# Nanobody interface on the *Roseburia intestinalis* NERD domain-containing protein

## The site and the starting nanobody

One acidic residue stands out on this surface: a glutamate near the end of a helix, beside a patch made largely of hydrophobic and aromatic side chains. The target is the NERD domain-containing protein from *Roseburia intestinalis*, and the binder is a nanobody. All structures and outcomes here are computed, not measured. Each effect comes from a structure prediction model's assessment of the interface, and no experiment has confirmed any of them.

Target sequence: MTKEAIEKLPEVMQSMTATLKHCSKDDASSDYMTESRLLAVNFDRFSKYYCQVVKIAQQPKTNDALYCTEDGKWYFVEFKNGSIKKDEIYWKIYDSLIMLIEAGMIPDYQFSRENISYILVYNKEKIMQEKQIKVNSAKNQIHRHIEQKQEKLFCLFELEKLQGYILDETNTYTKEQFEQLFVKKFEKLEGTDRK

Starting nanobody: QVQLQESGGGLVQAGGSLRLSCAASGTLSGIFLMGWYRQAPGKERELVAGIFNGVRPRYADSVKSRFTISRDNAKNTVYLQMNSLKPEDTAVYYCAAIRLGNELIAYWGQGTQVTVSS

Structure prediction before any mutation:
């Protein structure tokens, strides 16, 4: 996020920024899913403070990061370094959107349908190592993608069903795809690209 | 630095009404929540009603439809209209302003006693 994009956020979010690298840390392995220094809202931190304010006993699961552009496009980014469960991904999307509305950050789901996109970033190598893929259709999709030519993009977990419903765009990227399609794109647009 | 000045508490019979007021002064930018908490003896402080991000009113389930929070932006004042009061509403009511940043910072009023007799 540029300084101009940060200044257009709700004031409460302007002080909760961190690098995408920081937001991508996998606590279990201490690995980072990206080395990007692009600033984003640490949405997990916002969620924790919101729950303290409202005294919610069960903290909702929310997405890791929120990246916002100067022209008002928002990107929820979720980093998954290990196994992926479809129900957990959908739960995090729903809880993140509900929290935004309940906290007065966005007015309704029309805003999210028009202005909020979702990106799941996953570790292709770790998924192949951890599991036999032939039993689960989501795992089979990842396995087939890995065995096909590397340049084909597709959306996992039927996330495309949320496009035009409660989100603008949904994408699932490998770490390498995220670097090329998101990180380098926005570094260039921000004028912070590494030539 | 936020200063909060409360007024309007007291003793009332069940079914009655009270209106609490809280005037805020100081640095008010970055306030995420303006509202009211309450604490009954032996219980934890709980959110009663709040205006989130300056726009979104929210209520505890126990007071929904009976209490109304409002704000006068020109006076930087929040009001809590409490109708159909019950003995269970007996508590000290605190005005609060909450800023979120690197840490949660809460500013509190002195508290005002509300006592509802049966």
């Amino acid at each position: 996020m540029t300084k101009e994009a940060i200044e257009k956020l709700p004031e409460v979010m302007q002080s909760m920024t961190a690098t995408l690298k920081h937001c991508s840390k996998d606590d279990a392995s201490s690995d980072y899913m990206t080395e990007s220094r692009l600033l984003a809202v640490n949405f997990d931190r916002f969620s924790k403070y919101y729950c303290q304010v409202v005294k919610i006993a069960q903290q909702p699961k929310t997405n890791d990061a929120l990246y916002c552009t100067e022209d008002g496009k928002w990107y929820f980014v979720e980093f998954k370094n290990g196994s992926i469960k479809k129900d957990e991904i959908y739960w995090k999307i729903y809880d993140s959107l509900i929290m935004l509305i309940e906290a007065g950050m966005i007015p309704d789901y029309q805003f999210s349908r028009e202005n909020i996109s979702y990106i799941l970033v996953y570790n292709k190598e770790k998924i192949m190592q951890e599991k036999q893929i032939k039993v689960n259709s989501a795992k089979n999709q990842i396995h087939r993608h890995i065995e096909q030519k590397q340049e084909k993009l597709f959306c996992l977990f039927e996330l495309e069903k949320l496009q035009g419903y409660i989100l603008d765009e949904t994408n699932t990227y490998t770490k390498e795809q995220f670097e090329q399609l998101f990180v380098k794109k926005f570094e260039k647009l921000e004028g912070t690209d590494r030539k | 630095q936020v200063q909060l000045q409360e007024s309007g508490g007291g003793l009332v019979q069940a079914g009655g009404s009270l209106r609490l007021s809280c005037a805020a002064s100081g640095t008010l930018s970055g306030i995420f929540l303006m509202g009211w908490y309450r604490q009954a003896p032996g219980k934890e402080r709980e959110l009663v009603a709040g205006i989130f991000n300056g726009v979104r009113p929210r209520y505890a389930d126990s007071v929904k439809s009976r209490f109304t929070i409002s704000r006068d932006n020109a006076k930087n004042t929040v009001y809590l209209q409490m109708n159909s009061l019950k003995p269970e509403d007996t508590a000290v009511y605190y005005c609060a302003a909450i800023r979120l940043g690197n840490e949660l910072i809460a500013y509190w009023g002195q508290g005002t006693q509300v006592t509802v007799s049966s």

Residues are numbered sequentially along each chain. The glutamate is target Glu102, and in the starting model it formed salt bridges with binder Arg56 and Arg58, both in CDR2. Target Val12, Phe46, Tyr49, Tyr50, Val53 and Val54 supplied much of the remaining surface. CDR1 and CDR2 covered one part of it, while CDR3 lay along Tyr49 and reached Val12 and Met16.

## CDR1 and CDR2 over the hydrophobic patch

The S29Y/F32V mutant changed two CDR1 residues. Binder Ser29 made only slight contact with target Glu11, whereas binder Phe32 was in contact with target Val12, Phe46, Tyr50, Val53, Ala103 and Met105. Binding to the target was predicted to show a large loss relative to the best design so far, which was kept. No reliable placement emerged for the new side chains. Valine is much smaller than phenylalanine and may have left this broad contact underfilled, but the S29Y substitution was not tested separately.

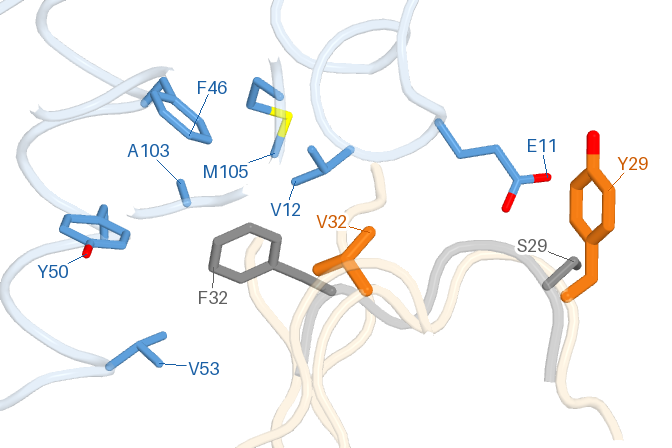
S29Y/F32V laid onto the earlier design's pose, with the old side chains in gray, the new ones in orange and target Glu11, Val12, Phe46, Tyr50, Val53, Ala103 and Met105 in blue. Only one of the repeated predictions is pictured each time, with dashes for its possible hydrogen bonds; the description keeps to bonds found in a majority of the models.

The F52Y/E103F mutant paired a CDR2 substitution with one in CDR3. Binder Phe52 touched target Tyr50, Val53, Val54 and Ala103; binder Glu103 lightly met target Arg45 and Tyr49. With F52Y/E103F, binding was predicted to weaken greatly, and the best design stayed in place. The new contacts could not be resolved. Tyrosine's added hydroxyl may suit the apolar surroundings of position 52 poorly, though E103F could equally have contributed.

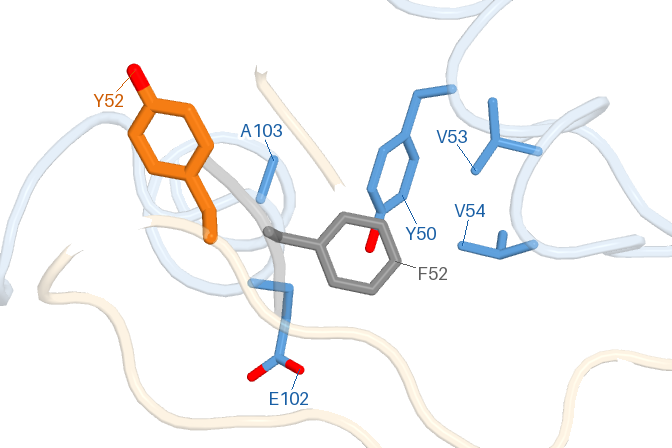
F52Y laid onto the earlier design's pose, near target Tyr50, Val53, Val54, Glu102 and Ala103.

The F52G/N53W mutant altered neighboring CDR2 residues. Phe52 had the contacts just described, while the side chain of binder Asn53 hydrogen-bonded to the backbone of target Gly104 and also touched Met105. This mutant's predicted binding was judged far worse than that of the best design so far, so neither substitution was kept. The model gave no dependable bound arrangement. Glycine has no side chain with which to replace the phenylalanine contacts, a plausible cause, but the effect of N53W remains unseparated.

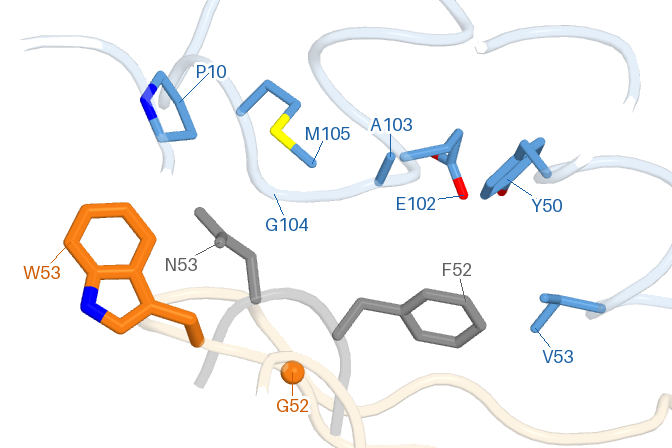
F52G/N53W laid onto the earlier design's pose, with target Pro10, Tyr50, Val53, Glu102, Ala103, Gly104 and Met105.

The I31F/F32L mutant returned to CDR1. Binder Ile31 had no steady target contact, and Phe32 still had its broad set of neighbors. Under I31F/F32L, predicted affinity for the target went up by a large margin, and the mutant became the best design so far. Phe31 lightly met target Val12, while Leu32 kept only Val12 and Val53. Elsewhere, the Ser29 side chain gained a hydrogen bond to Glu11 as the Gly30 backbone lost one, and binder Leu100 reached Phe46. The smaller contact set of Leu32 does not explain the gain.

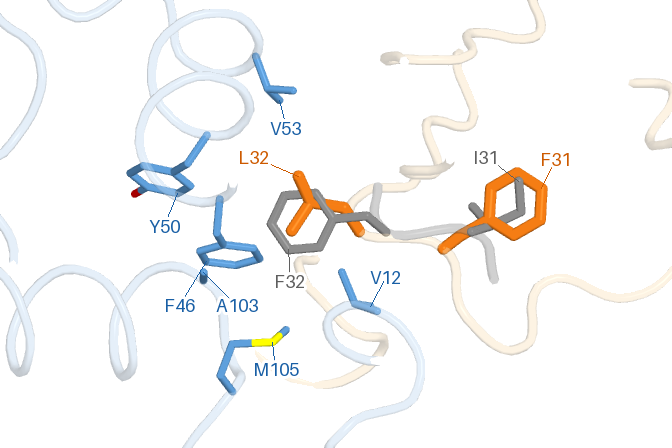
I31F/F32L beside target Val12, Phe46, Tyr50, Val53, Ala103 and Met105.

## The arginine at Glu102 and its CDR1 neighbors

The L33V/R56K mutant was built on that design. Binder Leu33 lay against target Val53; binder Arg56 touched Ile101 and held a salt bridge with Glu102. Binding to the target was again the question, and the prediction was a large loss relative to the best design so far, which was retained. The new side chains had no trustworthy placement. Lysine keeps the positive charge, so loss of charge cannot be the explanation. The shorter valine may have filled less space against Val53, but the pair leaves this open.

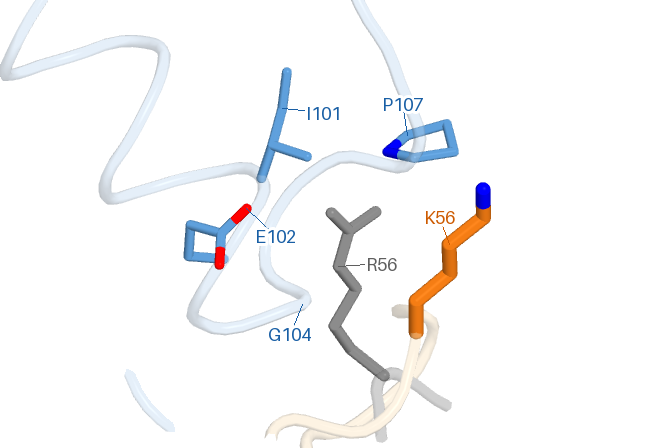
R56K laid onto the earlier design's pose, near target Ile101, Glu102, Gly104 and Pro107.

The L32F/R56S mutant restored phenylalanine at position 32, where leucine had been touching target Val12 and Val53, and replaced the arginine paired with Glu102. With L32F/R56S, binding was predicted to weaken greatly, and the best design did not change. No new contacts could be assigned with any assurance. Serine is neutral and cannot form the salt bridge, a likely contributor, although L32F changed at the same time.

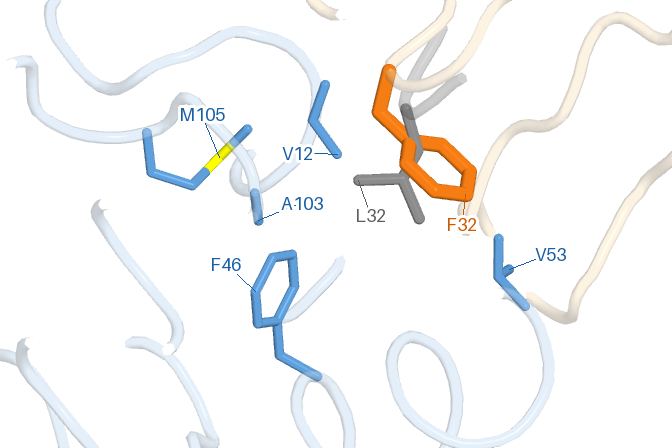
L32F laid onto the earlier design's pose, with target Val12, Phe46, Val53, Ala103 and Met105.

## CDR3 along Tyr49

The N102D/L104R mutant moved to CDR3. The backbone of binder Asn102 hydrogen-bonded to target Arg45 and Tyr49, and binder Leu104 lay against Tyr49 and Val53. The mutant's predicted binding was judged far worse, and the earlier design was carried on. The model did not settle on an interface. A charged arginine probably fits poorly where leucine had met Val53, but N102D was not isolated.

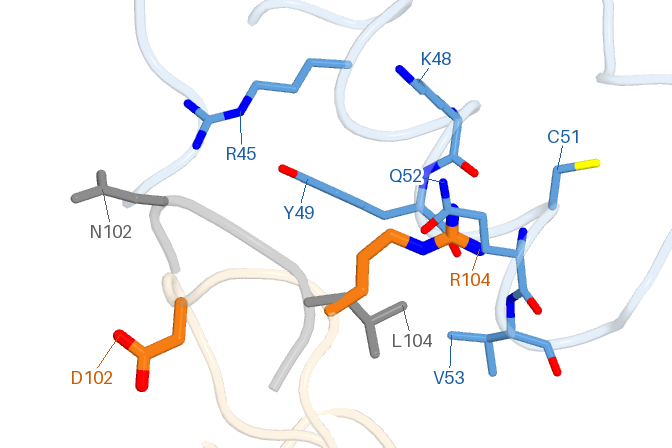
N102D/L104R laid onto the earlier design's pose, near target Arg45, Lys48, Tyr49, Cys51, Gln52 and Val53.

The F31Y/L104D mutant combined CDR1 and CDR3 substitutions. Binder Phe31 grazed target Val12; Leu104 had the same Tyr49 and Val53 contacts as before. Under F31Y/L104D, predicted affinity went down sharply, so the best design remained unchanged. The bound arrangement was unresolved. Placing a negative charge at this largely hydrophobic contact is a plausible cause, with F31Y as a possible second one.

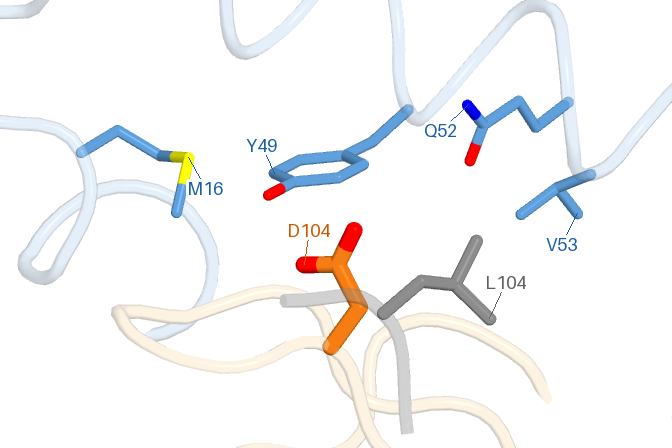
L104D laid onto the earlier design's pose, with target Met16, Tyr49, Gln52 and Val53.

## Returning to CDR1, CDR2 and the CDR3 rim

The L32M/R56I mutant changed Leu32, which touched target Val12 and Val53, together with Arg56, which touched Ile101 and held the salt bridge to Glu102. Binding to the target was predicted to suffer a large loss relative to the best design so far, and both substitutions were dropped. Replacement contacts remained uncertain. Isoleucine cannot pair with Glu102's charge, which may explain part of the loss; the share due to L32M is unknown.

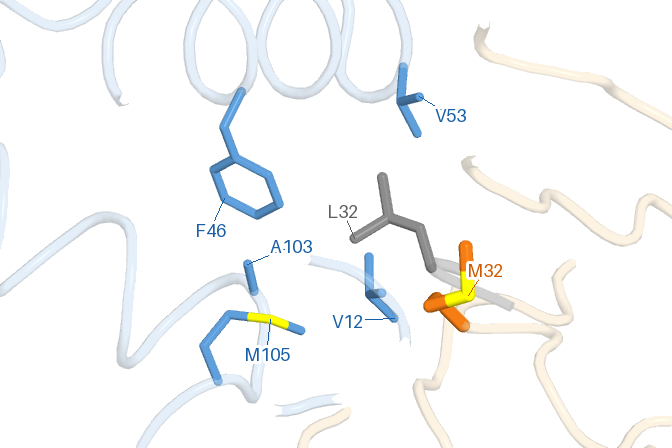
L32M laid onto the earlier design's pose, near target Val12, Phe46, Val53, Ala103 and Met105.

The P57L/L104I mutant joined a CDR2 residue without steady target contact to Leu104, which met target Tyr49 and Val53. With P57L/L104I, binding was predicted to improve plainly, and this mutant became the best design so far. Leu57 still had no steady contact. Ile104 kept both neighbors and added Gln52, while binder Phe52 lost Val53. The branched isoleucine may fit slightly better here, but a contribution from P57L cannot be excluded.

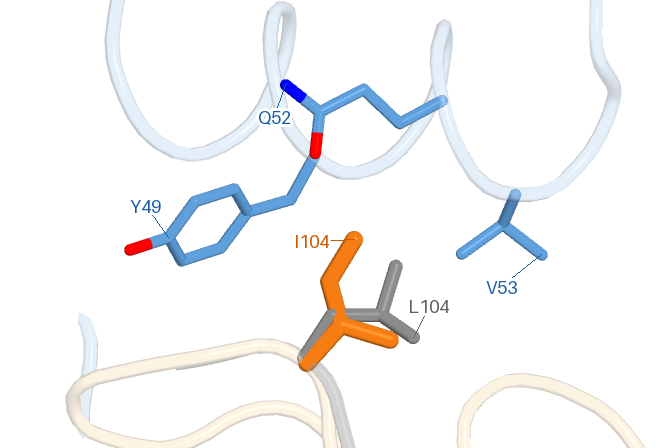
L104I beside target Tyr49, Gln52 and Val53.

The F31Y/E103Y mutant changed two lightly engaged residues: Phe31 near target Val12, and Glu103 near target Arg45 and Tyr49. Its predicted binding was judged far worse, so the best design was left as it was. No credible set of new contacts was obtained. The slight original contacts do not account for so large a loss.

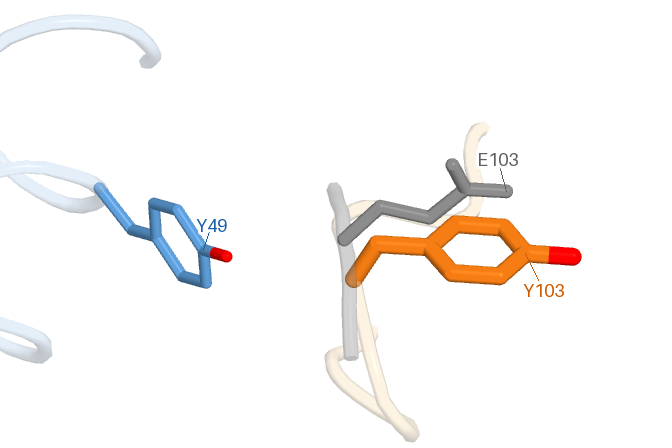
E103Y laid onto the earlier design's pose, near target Tyr49.

The L100V/I104V mutant shortened two CDR3 side chains. Binder Leu100 touched target Val12, Met16, Phe46 and Tyr49, with a backbone hydrogen bond to Ser15; Ile104 met Tyr49, Gln52 and Val53. Under L100V/I104V, predicted affinity went down, though less severely than in the large losses above, and the best design stood. Val100 kept Phe46 and Tyr49 but lost the Ser15 bond, while Val104 lost Val53. Smaller side chains probably covered less of the surface.

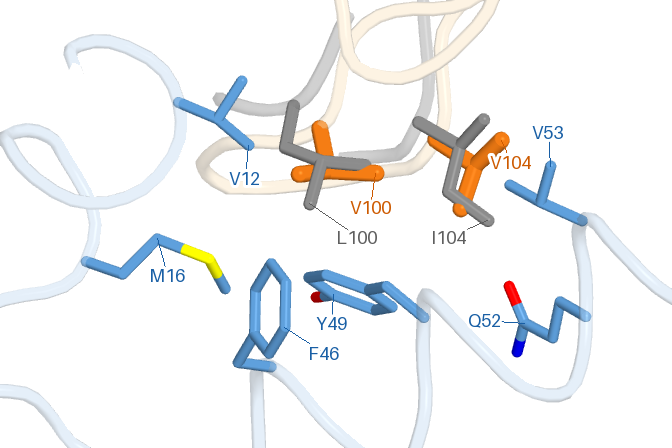
L100V/I104V beside target Val12, Met16, Phe46, Tyr49, Gln52 and Val53.

## CDR2 and CDR3 together

The F52L/N102D mutant changed Phe52, now touching target Tyr50, Val54 and Ala103, and Asn102, whose backbone hydrogen-bonded to Tyr49. Binding to the target was predicted to show a plain gain over the best design so far, and the mutant replaced it. Leu52 kept Val54 and Ala103, and Asp102 kept the backbone bond. Binder Leu32 gained Tyr50 and binder Leu47 gained Val54, while the backbone of binder Arg45 lost a hydrogen bond to target Lys55. Leucine preserves a hydrophobic side chain at position 52, but the gain belongs to the pair.

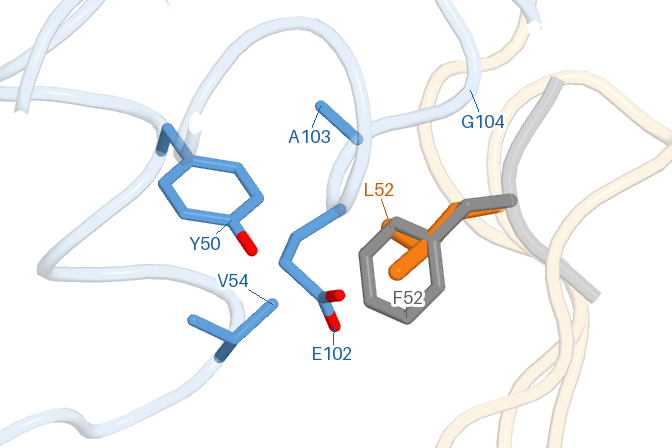
F52L beside target Tyr50, Val54, Glu102, Ala103 and Gly104.

The L52N/I104F mutant substituted Leu52, resting on target Val54 and Ala103, and Ile104, touching Tyr49, Gln52 and Val53. With L52N/I104F, binding was predicted to weaken greatly, and the best design was kept. The new side chains could not be placed reliably. Polar asparagine is a poor match for Val54 and Ala103, a possible cause, though the bulkier Phe104 may also matter.

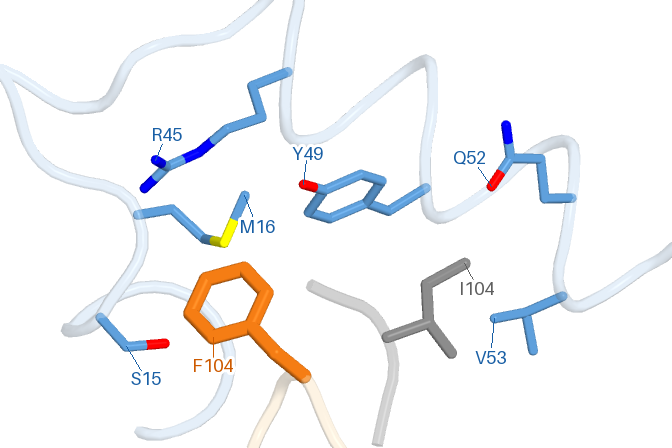
I104F laid onto the earlier design's pose, with target Ser15, Met16, Arg45, Tyr49, Gln52 and Val53.

The L100T/E103Y mutant altered Leu100, with its contacts to target Val12, Met16, Phe46 and Tyr49 and its backbone bond to Ser15, and Glu103, lightly touching Tyr49. Its predicted binding was judged worse, a plain loss, and the best design was retained. Thr100 kept Tyr49 and the Ser15 bond but lost the other three side chains; Tyr103 still touched Tyr49 only lightly. Threonine's smaller, more polar side chain may explain the reduced contact.

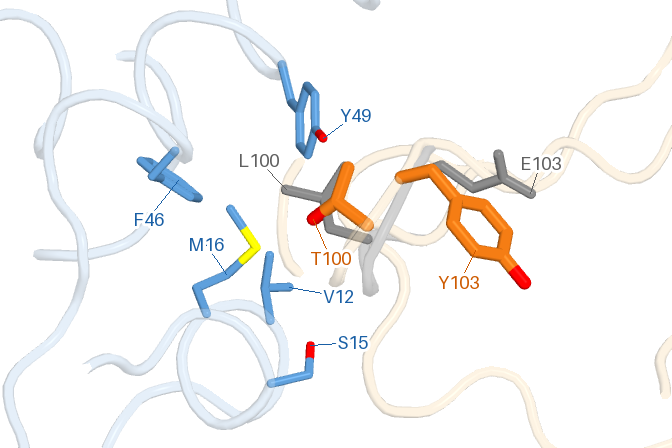
L100T/E103Y beside target Val12, Ser15, Met16, Phe46 and Tyr49.

The L32F/L100S mutant changed Leu32, touching target Val12, Tyr50 and Val53, and the same Leu100. Under L32F/L100S, predicted affinity went down sharply, and neither substitution was carried forward. Phe32 gained Tyr49, Ala103 and Met105, but Ser100 met only Glu11 and Val12. Ser29's bond to Glu11, Leu52's contact with Val54 and Asp102's backbone bond to Tyr49 also disappeared. Small, polar serine probably could not replace leucine's hydrophobic contacts, and the wider reach of Phe32 did not compensate.

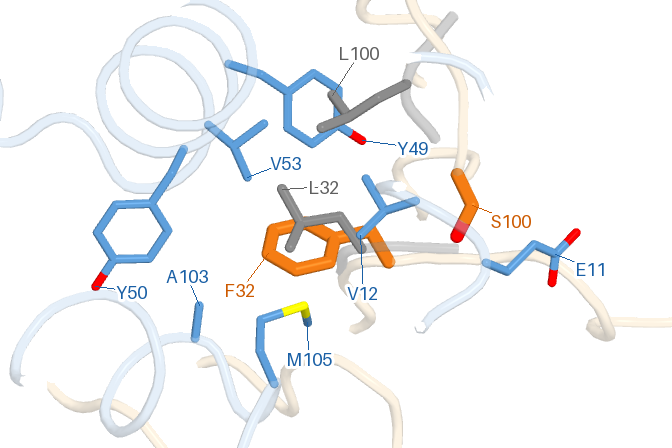
L32F/L100S beside target Glu11, Val12, Tyr49, Tyr50, Val53, Ala103 and Met105.

## The final interface

The best design overall was the F52L/N102D mutant, which also carried I31F, F32L, P57L and L104I. Its binding was predicted to be far better than that of the starting nanobody.

Final nanobody: QVQLQESGGGLVQAGGSLRLSCAASGTLSGFLLMGWYRQAPGKERELVAGILNGVRLRYADSVKSRFTISRDNAKNTVYLQMNSLKPEDTAVYYCAAIRLGDEIIAYWGQGTQVTVSS

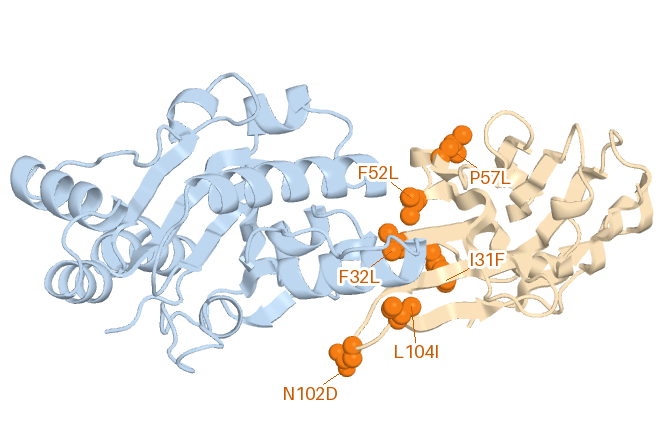
The whole final complex, with the target in pale blue, the binder in pale orange and the side chains that differ from the start as orange spheres.

## What this target wants from a binder

The predictions favor a hydrophobic nanobody surface against target Val12, Tyr49, Val53 and Val54, with a positive charge facing Glu102. Leucine is the best-supported choice at binder position 32, although every alternative was tested with a partner. At position 52, leucine was favored in its pair, while tyrosine, glycine and asparagine all appeared in losing ones. Position 100 favors leucine: valine, threonine and serine each accompanied weaker predicted binding and lost part of its contact set.

Position 104 favors isoleucine, with arginine and aspartate best avoided; valine and phenylalanine also fared poorly in their pairs. Arg56 is worth keeping for its salt bridge, since lysine, serine and isoleucine all coincided with large losses, though never alone. Asn53 and Leu33 merit similar caution on thinner evidence. Asp102 is acceptable alongside Leu52, its backbone bond to Tyr49 intact. The benefits of Phe31 and Leu57 remain tied to their partner substitutions, and their contacts offer little explanation.